Designing a minibinder against a Zn-ribbon OB-fold protein

The surface in question is a set of strands flanked by loops, with aromatic and other nonpolar side chains lying among polar and charged ones. It belongs to a Zn-ribbon domain-containing OB-fold protein from Bacillaceae, and the binder is a helical miniprotein of 94 residues.

Target sequence: MEYAYTMDPFPQQTKQFTKLYTYYDNLRNGNLTTTKCQNCENISYPVKSVCPECLSDQFEWISLPHEGTIEAFTIQEIGIPAGYSGPLIFALVNVGPIRMYTQIVNSQIEDIEINKKVTLHVLKVPDSPFSKDRVLPTFQLI

Starting binder: GDDDEEDLELLRRFREKAKKIPDNPDELEDFMDDFDRAEDEGEINYDIALVIIDILIFYAIKLIEKGKPDKSDIEKVQKFIIKHYNRYFFGFPQ

In silico complex, binder last:
Amino acid sequence: MEYAYTMDPFPQQTKQFTKLYTYYDNLRNGNLTTTKCQNCENISYPVKSVCPECLSDQFEWISLPHEGTIEAFTIQEIGIPAGYSGPLIFALVNVGPIRMYTQIVNSQIEDIEINKKVTLHVLKVPDSPFSKDRVLPTFQLI
Amino acid sequence: GDDDEEDLELLRRFREKAKKIPDNPDELEDFMDDFDRAEDEGEINYDIALVIIDILIFYAIKLIEKGKPDKSDIEKVQKFIIKHYNRYFFGFPQ
Repeated sequence: MEYAYTMDPFPQQTKQFTKLYTYYDNLRNGNLTTTKCQNCENISYPVKSVCPECLSDQFEWISLPHEGTIEAFTIQEIGIPAGYSGPLIFALVNVGPIRMYTQIVNSQIEDIEINKKVTLHVLKVPDSPFSKDRVLPTFQLI
Repeated sequence: GDDDEEDLELLRRFREKAKKIPDNPDELEDFMDDFDRAEDEGEINYDIALVIIDILIFYAIKLIEKGKPDKSDIEKVQKFIIKHYNRYFFGFPQ
């Protein structure tokens, strides 16, 4: 992924840059988490510092299952960024209390189907001069 | 702070727009256009971007459950989500 090193495309994940650094710390430790609102108990993903249902900023971290089921998917064949090989697979994955829209990796396109089982793959992304040890949540076919 | 209040007002605006989506499919595209305009004007930051996108997903799902949107509308929402999740959460280029 040589091109990605020259155009750091990945989000900053530390306390200096985001109120959501705990999510990424949890993910680096192999724990997929999200926020549960303390006012209305809404659970949603991706993680947020403000509840989308009631706008409270009071929440707690909860753990999510690491296995899920594909409910929908899209193949991106056009506009593949330099440094990546296409196509890219994106899926809506049911992970217990929530649905995650995320990338499917380490999987053949012809094997992707609705209702297939997938498991969390914590994707380590390349370091940049300014950021190290960054991760992304992805899934892969079981 | 004052910036937090402006963020909350923007979130309330988008939430009220999104509530109309299940009954008015045209509001789906209006929502997405308004987000892109707010982004161009520098009003969107990482914290509120993800909240606004989740609000859209929640109400777009309600529209789908009613069976109102055609395939073209669903594809537009998927492209919008991919673009902005890649920017604000996954870090992939747009």

All structures and binding changes here come from computation, and none has been observed experimentally. Each mutant is compared with the parent sequence, meaning the best design so far. At the outset, the binder has no reliably modelled position on the target.

The first mutant, F58E, is predicted to leave binding about the same. It replaces an aromatic ring on binder helix 3 with an acid, but neither version docks convincingly, so there are no contacts to compare. The parent sequence stays.

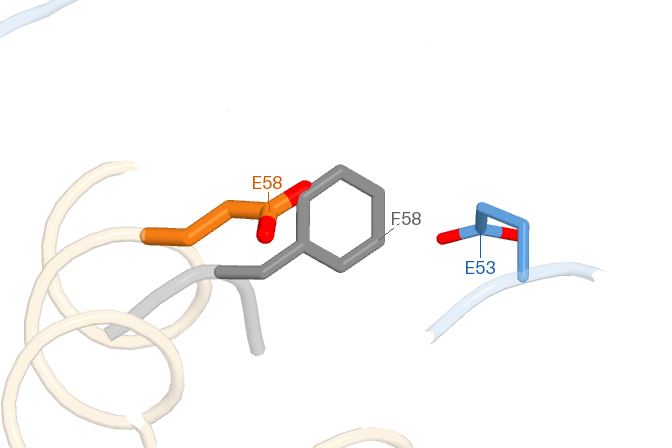
F58E near target E53, with the old side chain in gray, the new one in orange and target residues in blue. Here and below, any dashes link polar atoms that lie close in one sampled model; the description keeps to bonds found in a majority of the models.

Pairing D54E with Y88M makes little difference to predicted binding. One swap lengthens an acid on helix 3, and the other puts a flexible chain in place of a ring on helix 4. The placement remains uncertain, and neither is kept.

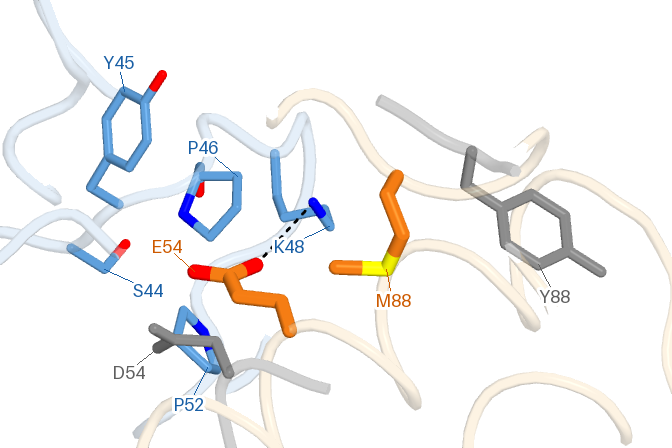
D54E and Y88M, with target S44, Y45, P46, K48 and P52.

Y85W, on helix 4, is predicted to diminish binding. Tryptophan is bulkier and lacks the tyrosine hydroxyl, but without a dependable pose we cannot tell whether either difference matters. Y85 stays.

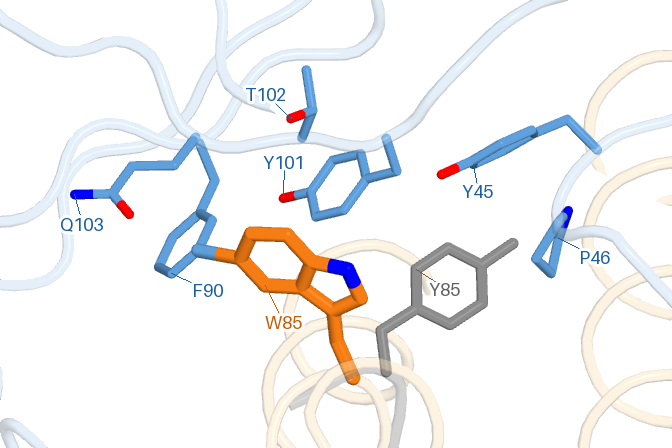
Y85W beside target Y45, P46, F90 and Y101.

Four swaps on helix 4, Q78L, I81L, F89I and F90M, are together predicted to stabilize the complex. A defined pose now appears. Binder L78 rests against target A72, F73, L92 and Y101, and binder L81 also meets Y101. Binder M90 lies against target Y84 and F90, while I89 only grazes the target's P9 to P11 loop. Replacing a polar glutamine with leucine plausibly suits this nonpolar patch, although the credit belongs to the group. This mutant becomes the parent sequence.

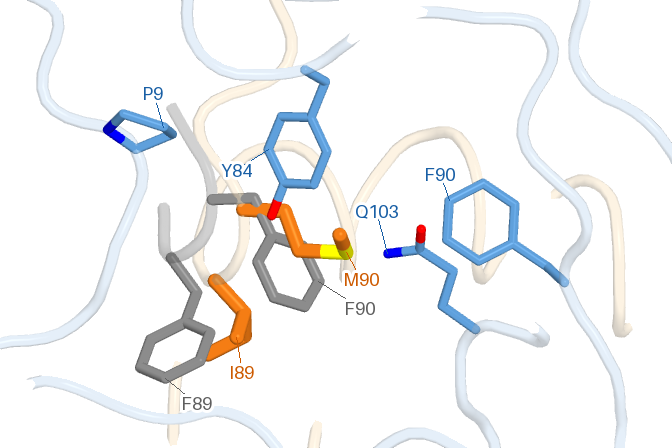
F90M and F89I near target P9, Y84, F90 and Q103, with the old binder laid onto the new pose.

On helix 3, I61V with I64L is predicted to boost binding. The smaller V61 still leans on target R99. Where I64 only brushed target L92, L64 settles against target E71 and A72. The binder shifts, adding a backbone hydrogen bond from its L78 to target Y101 but losing the salt bridge between its E65 and target R99. Small changes in shape may let the helices seat better, and both swaps are carried forward.

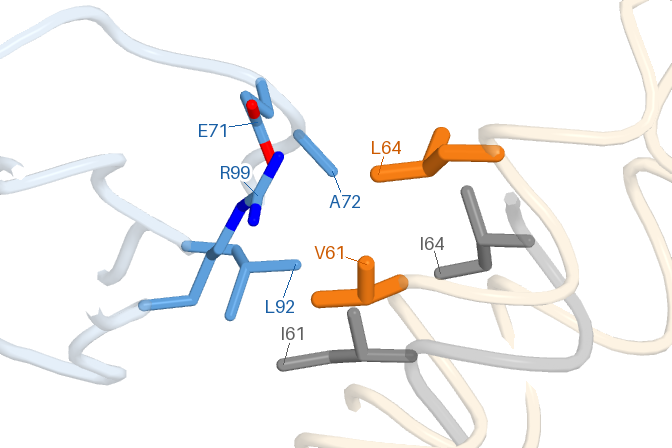
I64L and I61V near target E71, A72, L92 and R99, with the old binder laid onto the new pose.

R15M with Y85M is predicted to destabilize the complex. On helix 1, R15 has only glancing contact with target P52 and E53, and methionine packs on P52. Binder Y85 both packs against target Y101 and hydrogen-bonds to its backbone, whereas methionine keeps only the packing. The missing hydroxyl is a reasonable suspect, though the second swap and a shifted pose cloud the issue. Both are dropped.

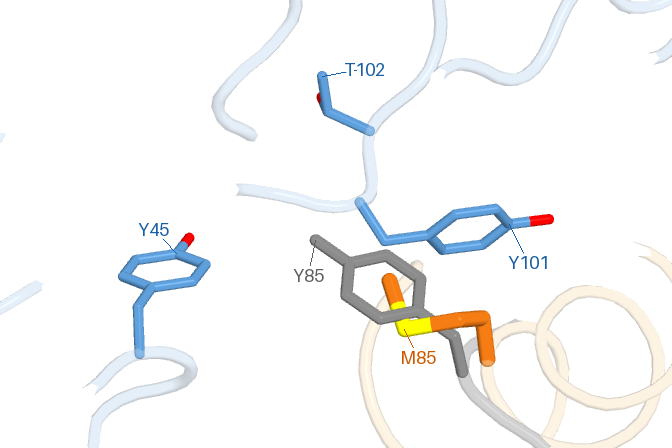
Y85M with target Y45, Y101 and T102.

The mutant carrying L78D and N86G is predicted to diminish binding sharply. In the parent sequence, L78 contacts target F73, T74 and Y101, and N86 hydrogen-bonds to target Q76. The mutant has no reliable pose at all. Aspartate brings charge to a largely nonpolar site and glycine tends to weaken helices, so either could be responsible. Neither is kept.

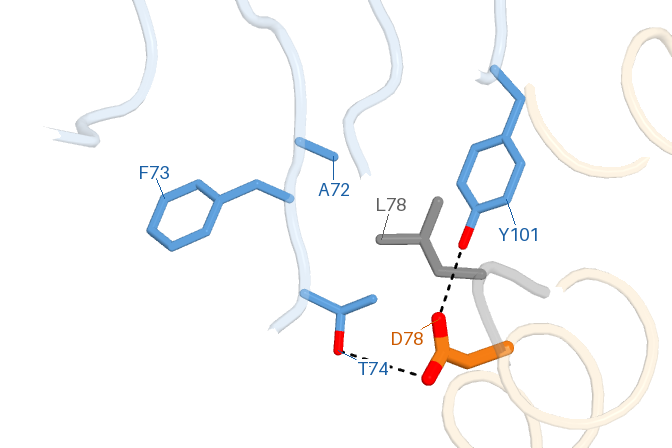
L78D with target A72, F73, T74 and Y101.

L81V alone is predicted to destabilize the complex severely. Binder L81 packs against target Y101, and with valine the defined pose disappears. Valine is shorter, branches close to the backbone and is less comfortable in a helix, so it probably fails to reach the ring or to support helix 4. Being hydrophobic is evidently not enough here, and leucine stays.

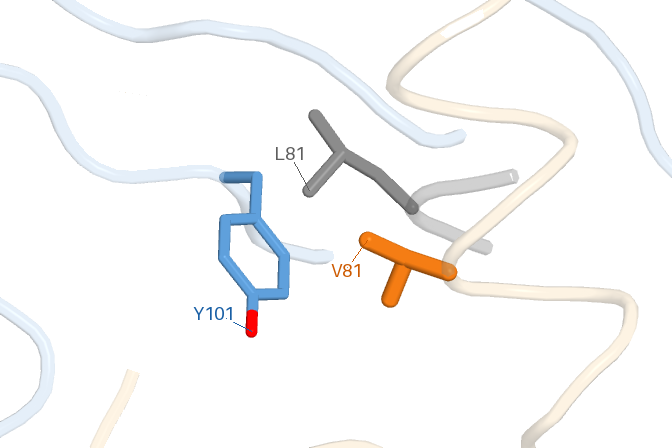
L81V facing target Y101.

With D54S, the prediction is a boost in binding. Binder D54 touches target Y45 and forms a salt bridge with K48, while serine gives up the bridge and sits against P46 and K48. As the pose shifts, binder L11, R12 and Y46 pick up target V50, L55 and T18, respectively, although the backbone bond from L78 to target Y101 is lost. A small neutral residue may fit this loop better than a charged one, even with a lysine on offer. S54 enters the parent sequence.

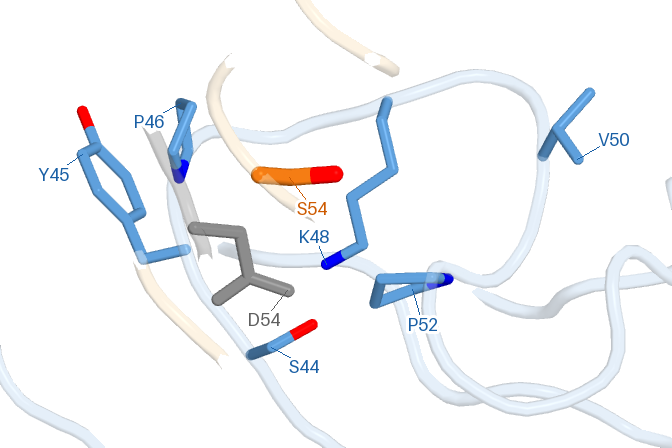
D54S against the target loop containing Y45, P46, K48, V50 and P52.

Combining L78A and N86D is predicted to destabilize the complex greatly. Alanine keeps target Y101, gaining a backbone bond to it and contact with T74, but no longer reaches target L92. Binder N86 packs on target F90 and Y101 and hydrogen-bonds to the latter, whereas aspartate finds no lasting partner. The pose moves, and binder Y46 loses target P11, T18 and Y24. Reduced packing and added charge may both contribute, and the pair is discarded.

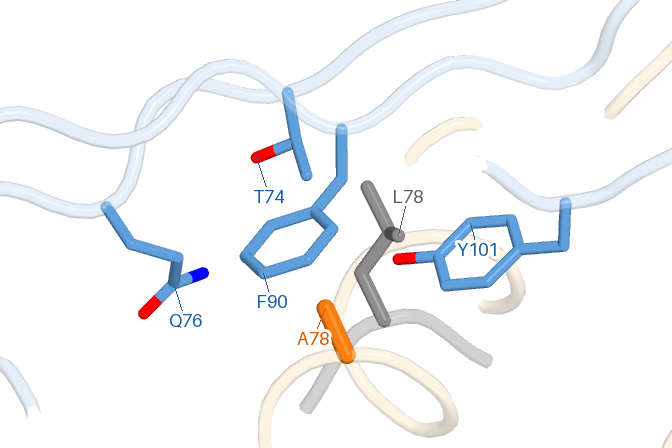
L78A near target T74, Q76, F90 and Y101, with the old binder laid onto the new pose.

A large drop in binding is predicted for V61F, L78Y, G91A and F92Y together. Binder F61 adds target L92 to its contact with R99, and Y78 spreads over target A72 to T74, hydrogen-bonding to the backbone of A72. In the binder's tail, A91 presses on target P9, which glycine only skimmed. Binder Y92, however, leaves the phenylalanine's site among target P81, Y84, L88 and F90 for D8, and binder Y46 again loses its partners. The local gains apparently cannot offset these losses, and the parent sequence stands.

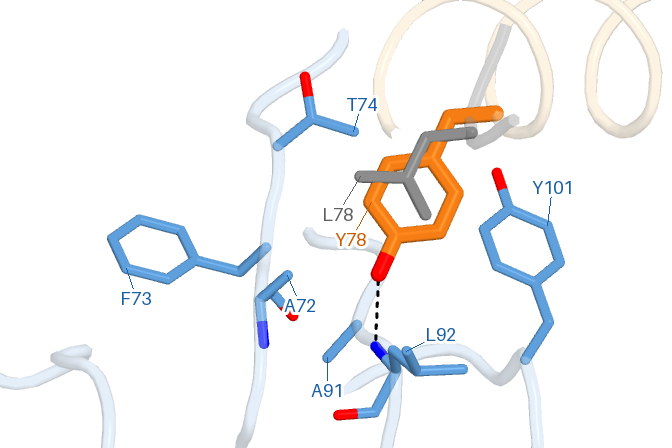
L78Y with target A72, F73, T74, L92 and Y101.

I82A is predicted to leave the stability of the complex essentially unchanged. Like isoleucine, alanine touches target F90, and it adds a backbone hydrogen bond to target Y101. Binder Y85 gains target F90, while contacts with target V50 and T18 lapse. Gains and losses seem to balance in this parent sequence, which keeps I82.

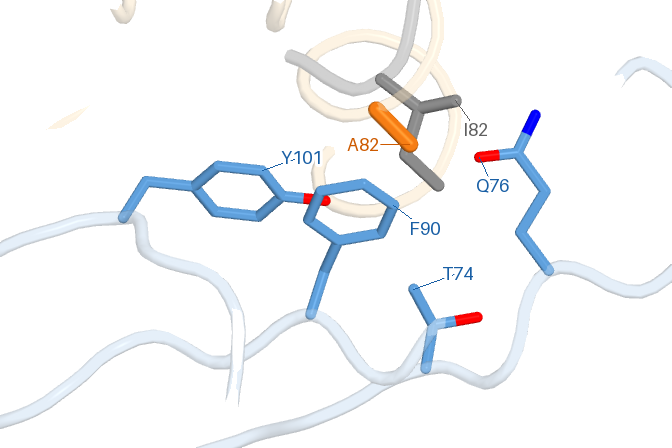
I82A with target T74, Q76, F90 and Y101.

Binding is predicted to diminish when L11Y accompanies F92Y. Binder residue 11 moves from target V50 to L55. Binder Y92 keeps target P81 and hydrogen-bonds to Q76, but abandons target Y84, L88 and F90. Both mutants with this tyrosine vacate that nonpolar site, suggesting that a hydroxyl suits it poorly, though neither tests the swap alone. This pair is also dropped.

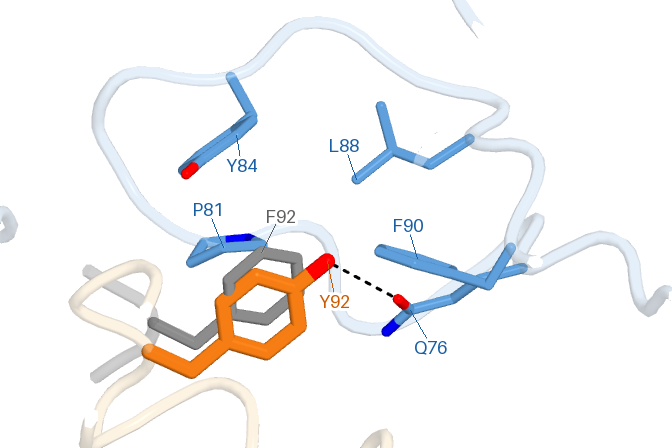
F92Y with target Q76, P81, Y84, L88 and F90.

The helix 4 set L78M, N86E, I89M and M90I is predicted to destabilize the complex. M78 keeps target Y101 and trades L92 for F73 and T74. E86 touches target P81 in place of F90 and Y101, and residue 89 remains marginal. Binder I90 meets target P9, giving up methionine's packing on target F90, Q103 and L136 and its backbone bond to Y84. Binder Y46 loses its contacts too. Methionine's reach may matter at position 90, but the causes cannot be separated, and none of the swaps is kept.

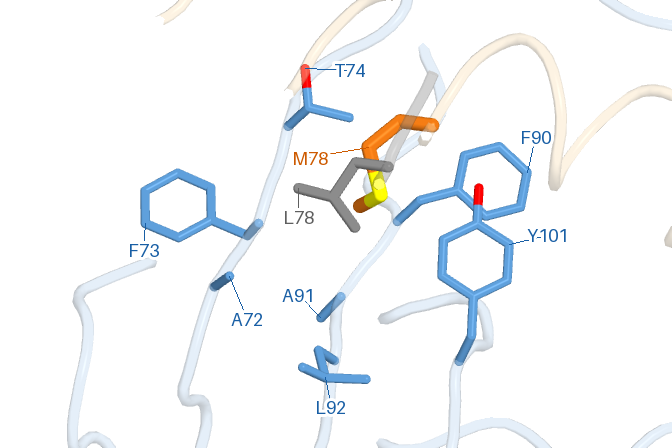
L78M with target A72, F73, T74, L92 and Y101.

E9A and I21L, both on helix 1, are predicted to stabilize the complex. Neither position holds a steady contact with the target before or after, so direct contacts do not explain the gain. Alanine and leucine both favor helices, and the effect may pass through the binder's own fold. In the shifted pose, binder V51 reaches target P52, I57 reaches target Y101, and L78 regains its backbone bond to Y101, while contacts with target T18 and K19 fall away. Both swaps join the parent sequence.

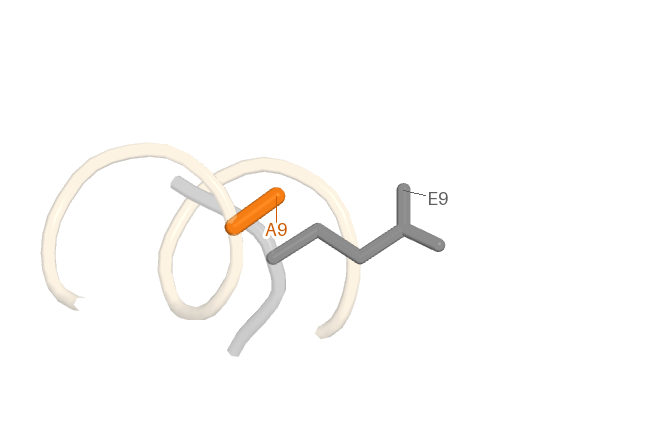
E9A, with no target residue close enough to be drawn.

K79R with I82A is predicted to diminish binding. Binder K79 hydrogen-bonds to target T74 and the backbone of I75, while arginine merely skims that strand. In this parent sequence I82 touches target T74 and Q76 as well as F90, and alanine loses T74 and Q76. The earlier neutral result for I82A therefore need not carry over, and we cannot blame arginine alone. Both are set aside.

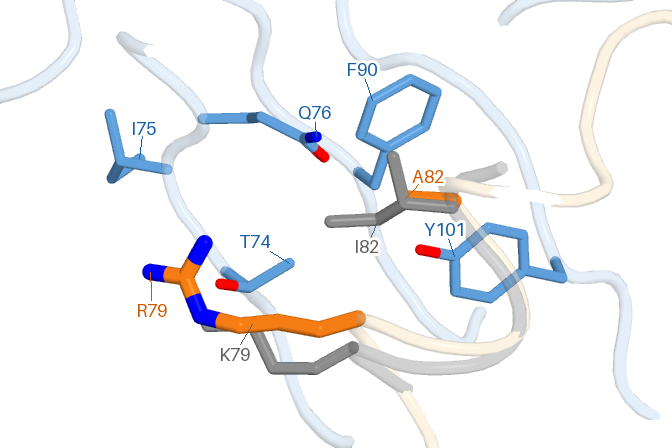
I82A and K79R with target T74, I75, Q76, F90 and Y101.

No appreciable change in binding is predicted for F58E with N86I. Binder F58 has no steady partner, and glutamate only brushes target I43 and S44. Isoleucine at 86 keeps target P81 and exchanges the hydrogen bond to Q76 for packing on target F90, perhaps an even trade. Binder Y46 also loses its bond to target Y24, so that bond seems dispensable here. The parent sequence is retained.

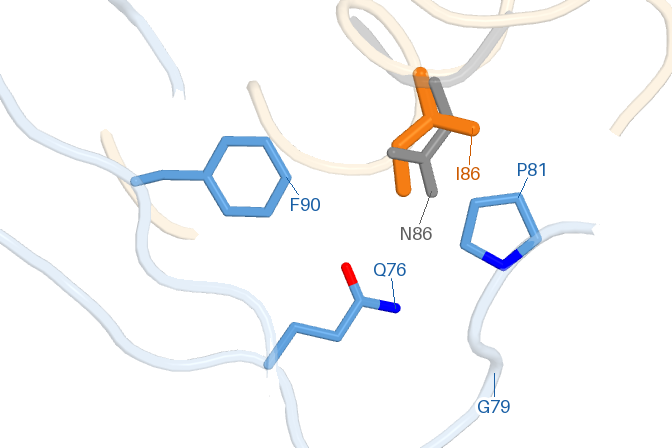
N86I with target Q76, G79, P81 and F90.

Y46F with I82A is predicted to destabilize the complex. Binder Y46 packs on target P11 and hydrogen-bonds to Y24, but phenylalanine, lacking the hydroxyl, holds neither contact. A82 again loses target T74 and Q76. Either loss could account for the result, and neither swap is kept.

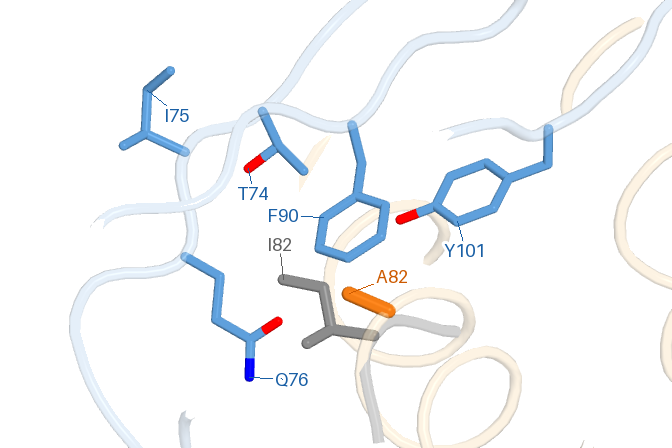
I82A with target T74, I75, Q76, F90 and Y101.

The best design overall carries E9A, I21L, D54S, I61V, I64L, Q78L, I81L, F89I and F90M. It is predicted to bind far better than the start, with a confidently modelled interface.

Final binder: GDDDEEDLALLRRFREKAKKLPDNPDELEDFMDDFDRAEDEGEINYDIALVIISILIFYAVKLLEKGKPDKSDIEKVLKFLIKHYNRYIMGFPQ

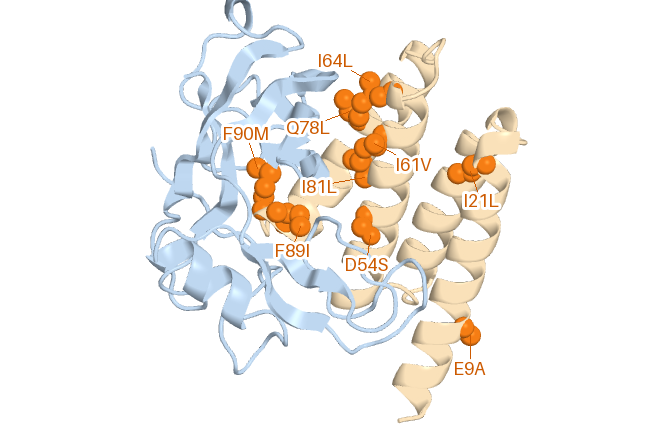
The whole final complex, with the target in pale blue, the binder in pale orange and side chains that differ from the start as orange spheres.

The predictions favor a nonpolar face on binder helix 4, laid across the target's strands around Y101 and F90. Leucine at binder position 81 has the most direct support. Leucine at 78 and tyrosine at 85 complete the packing around target Y101, with isoleucine at 82 nearby. Binder M90 and F92 extend that face toward target Y84, L136 and P81. Along its edge, binder K79 hydrogen-bonds to target T74, and binder 86 appears to accept asparagine or isoleucine.

Against the target loop from P46 to P52, the models favor a small neutral serine at binder 54 among nonpolar neighbors on helix 3. Binder Y46 reaches target P11 and Y24, and salt bridges at the margins join binder R15 to target E53 and binder E65 to target R99.

The predictions argue against valine at binder 81 and tryptophan at 85. They also discourage replacing L78, putting an acid or glycine at 86, or using tyrosine at 92, although those swaps appear only in combinations. Across this surface, fitting shape seems to count for more than added bulk or an extra charge pair.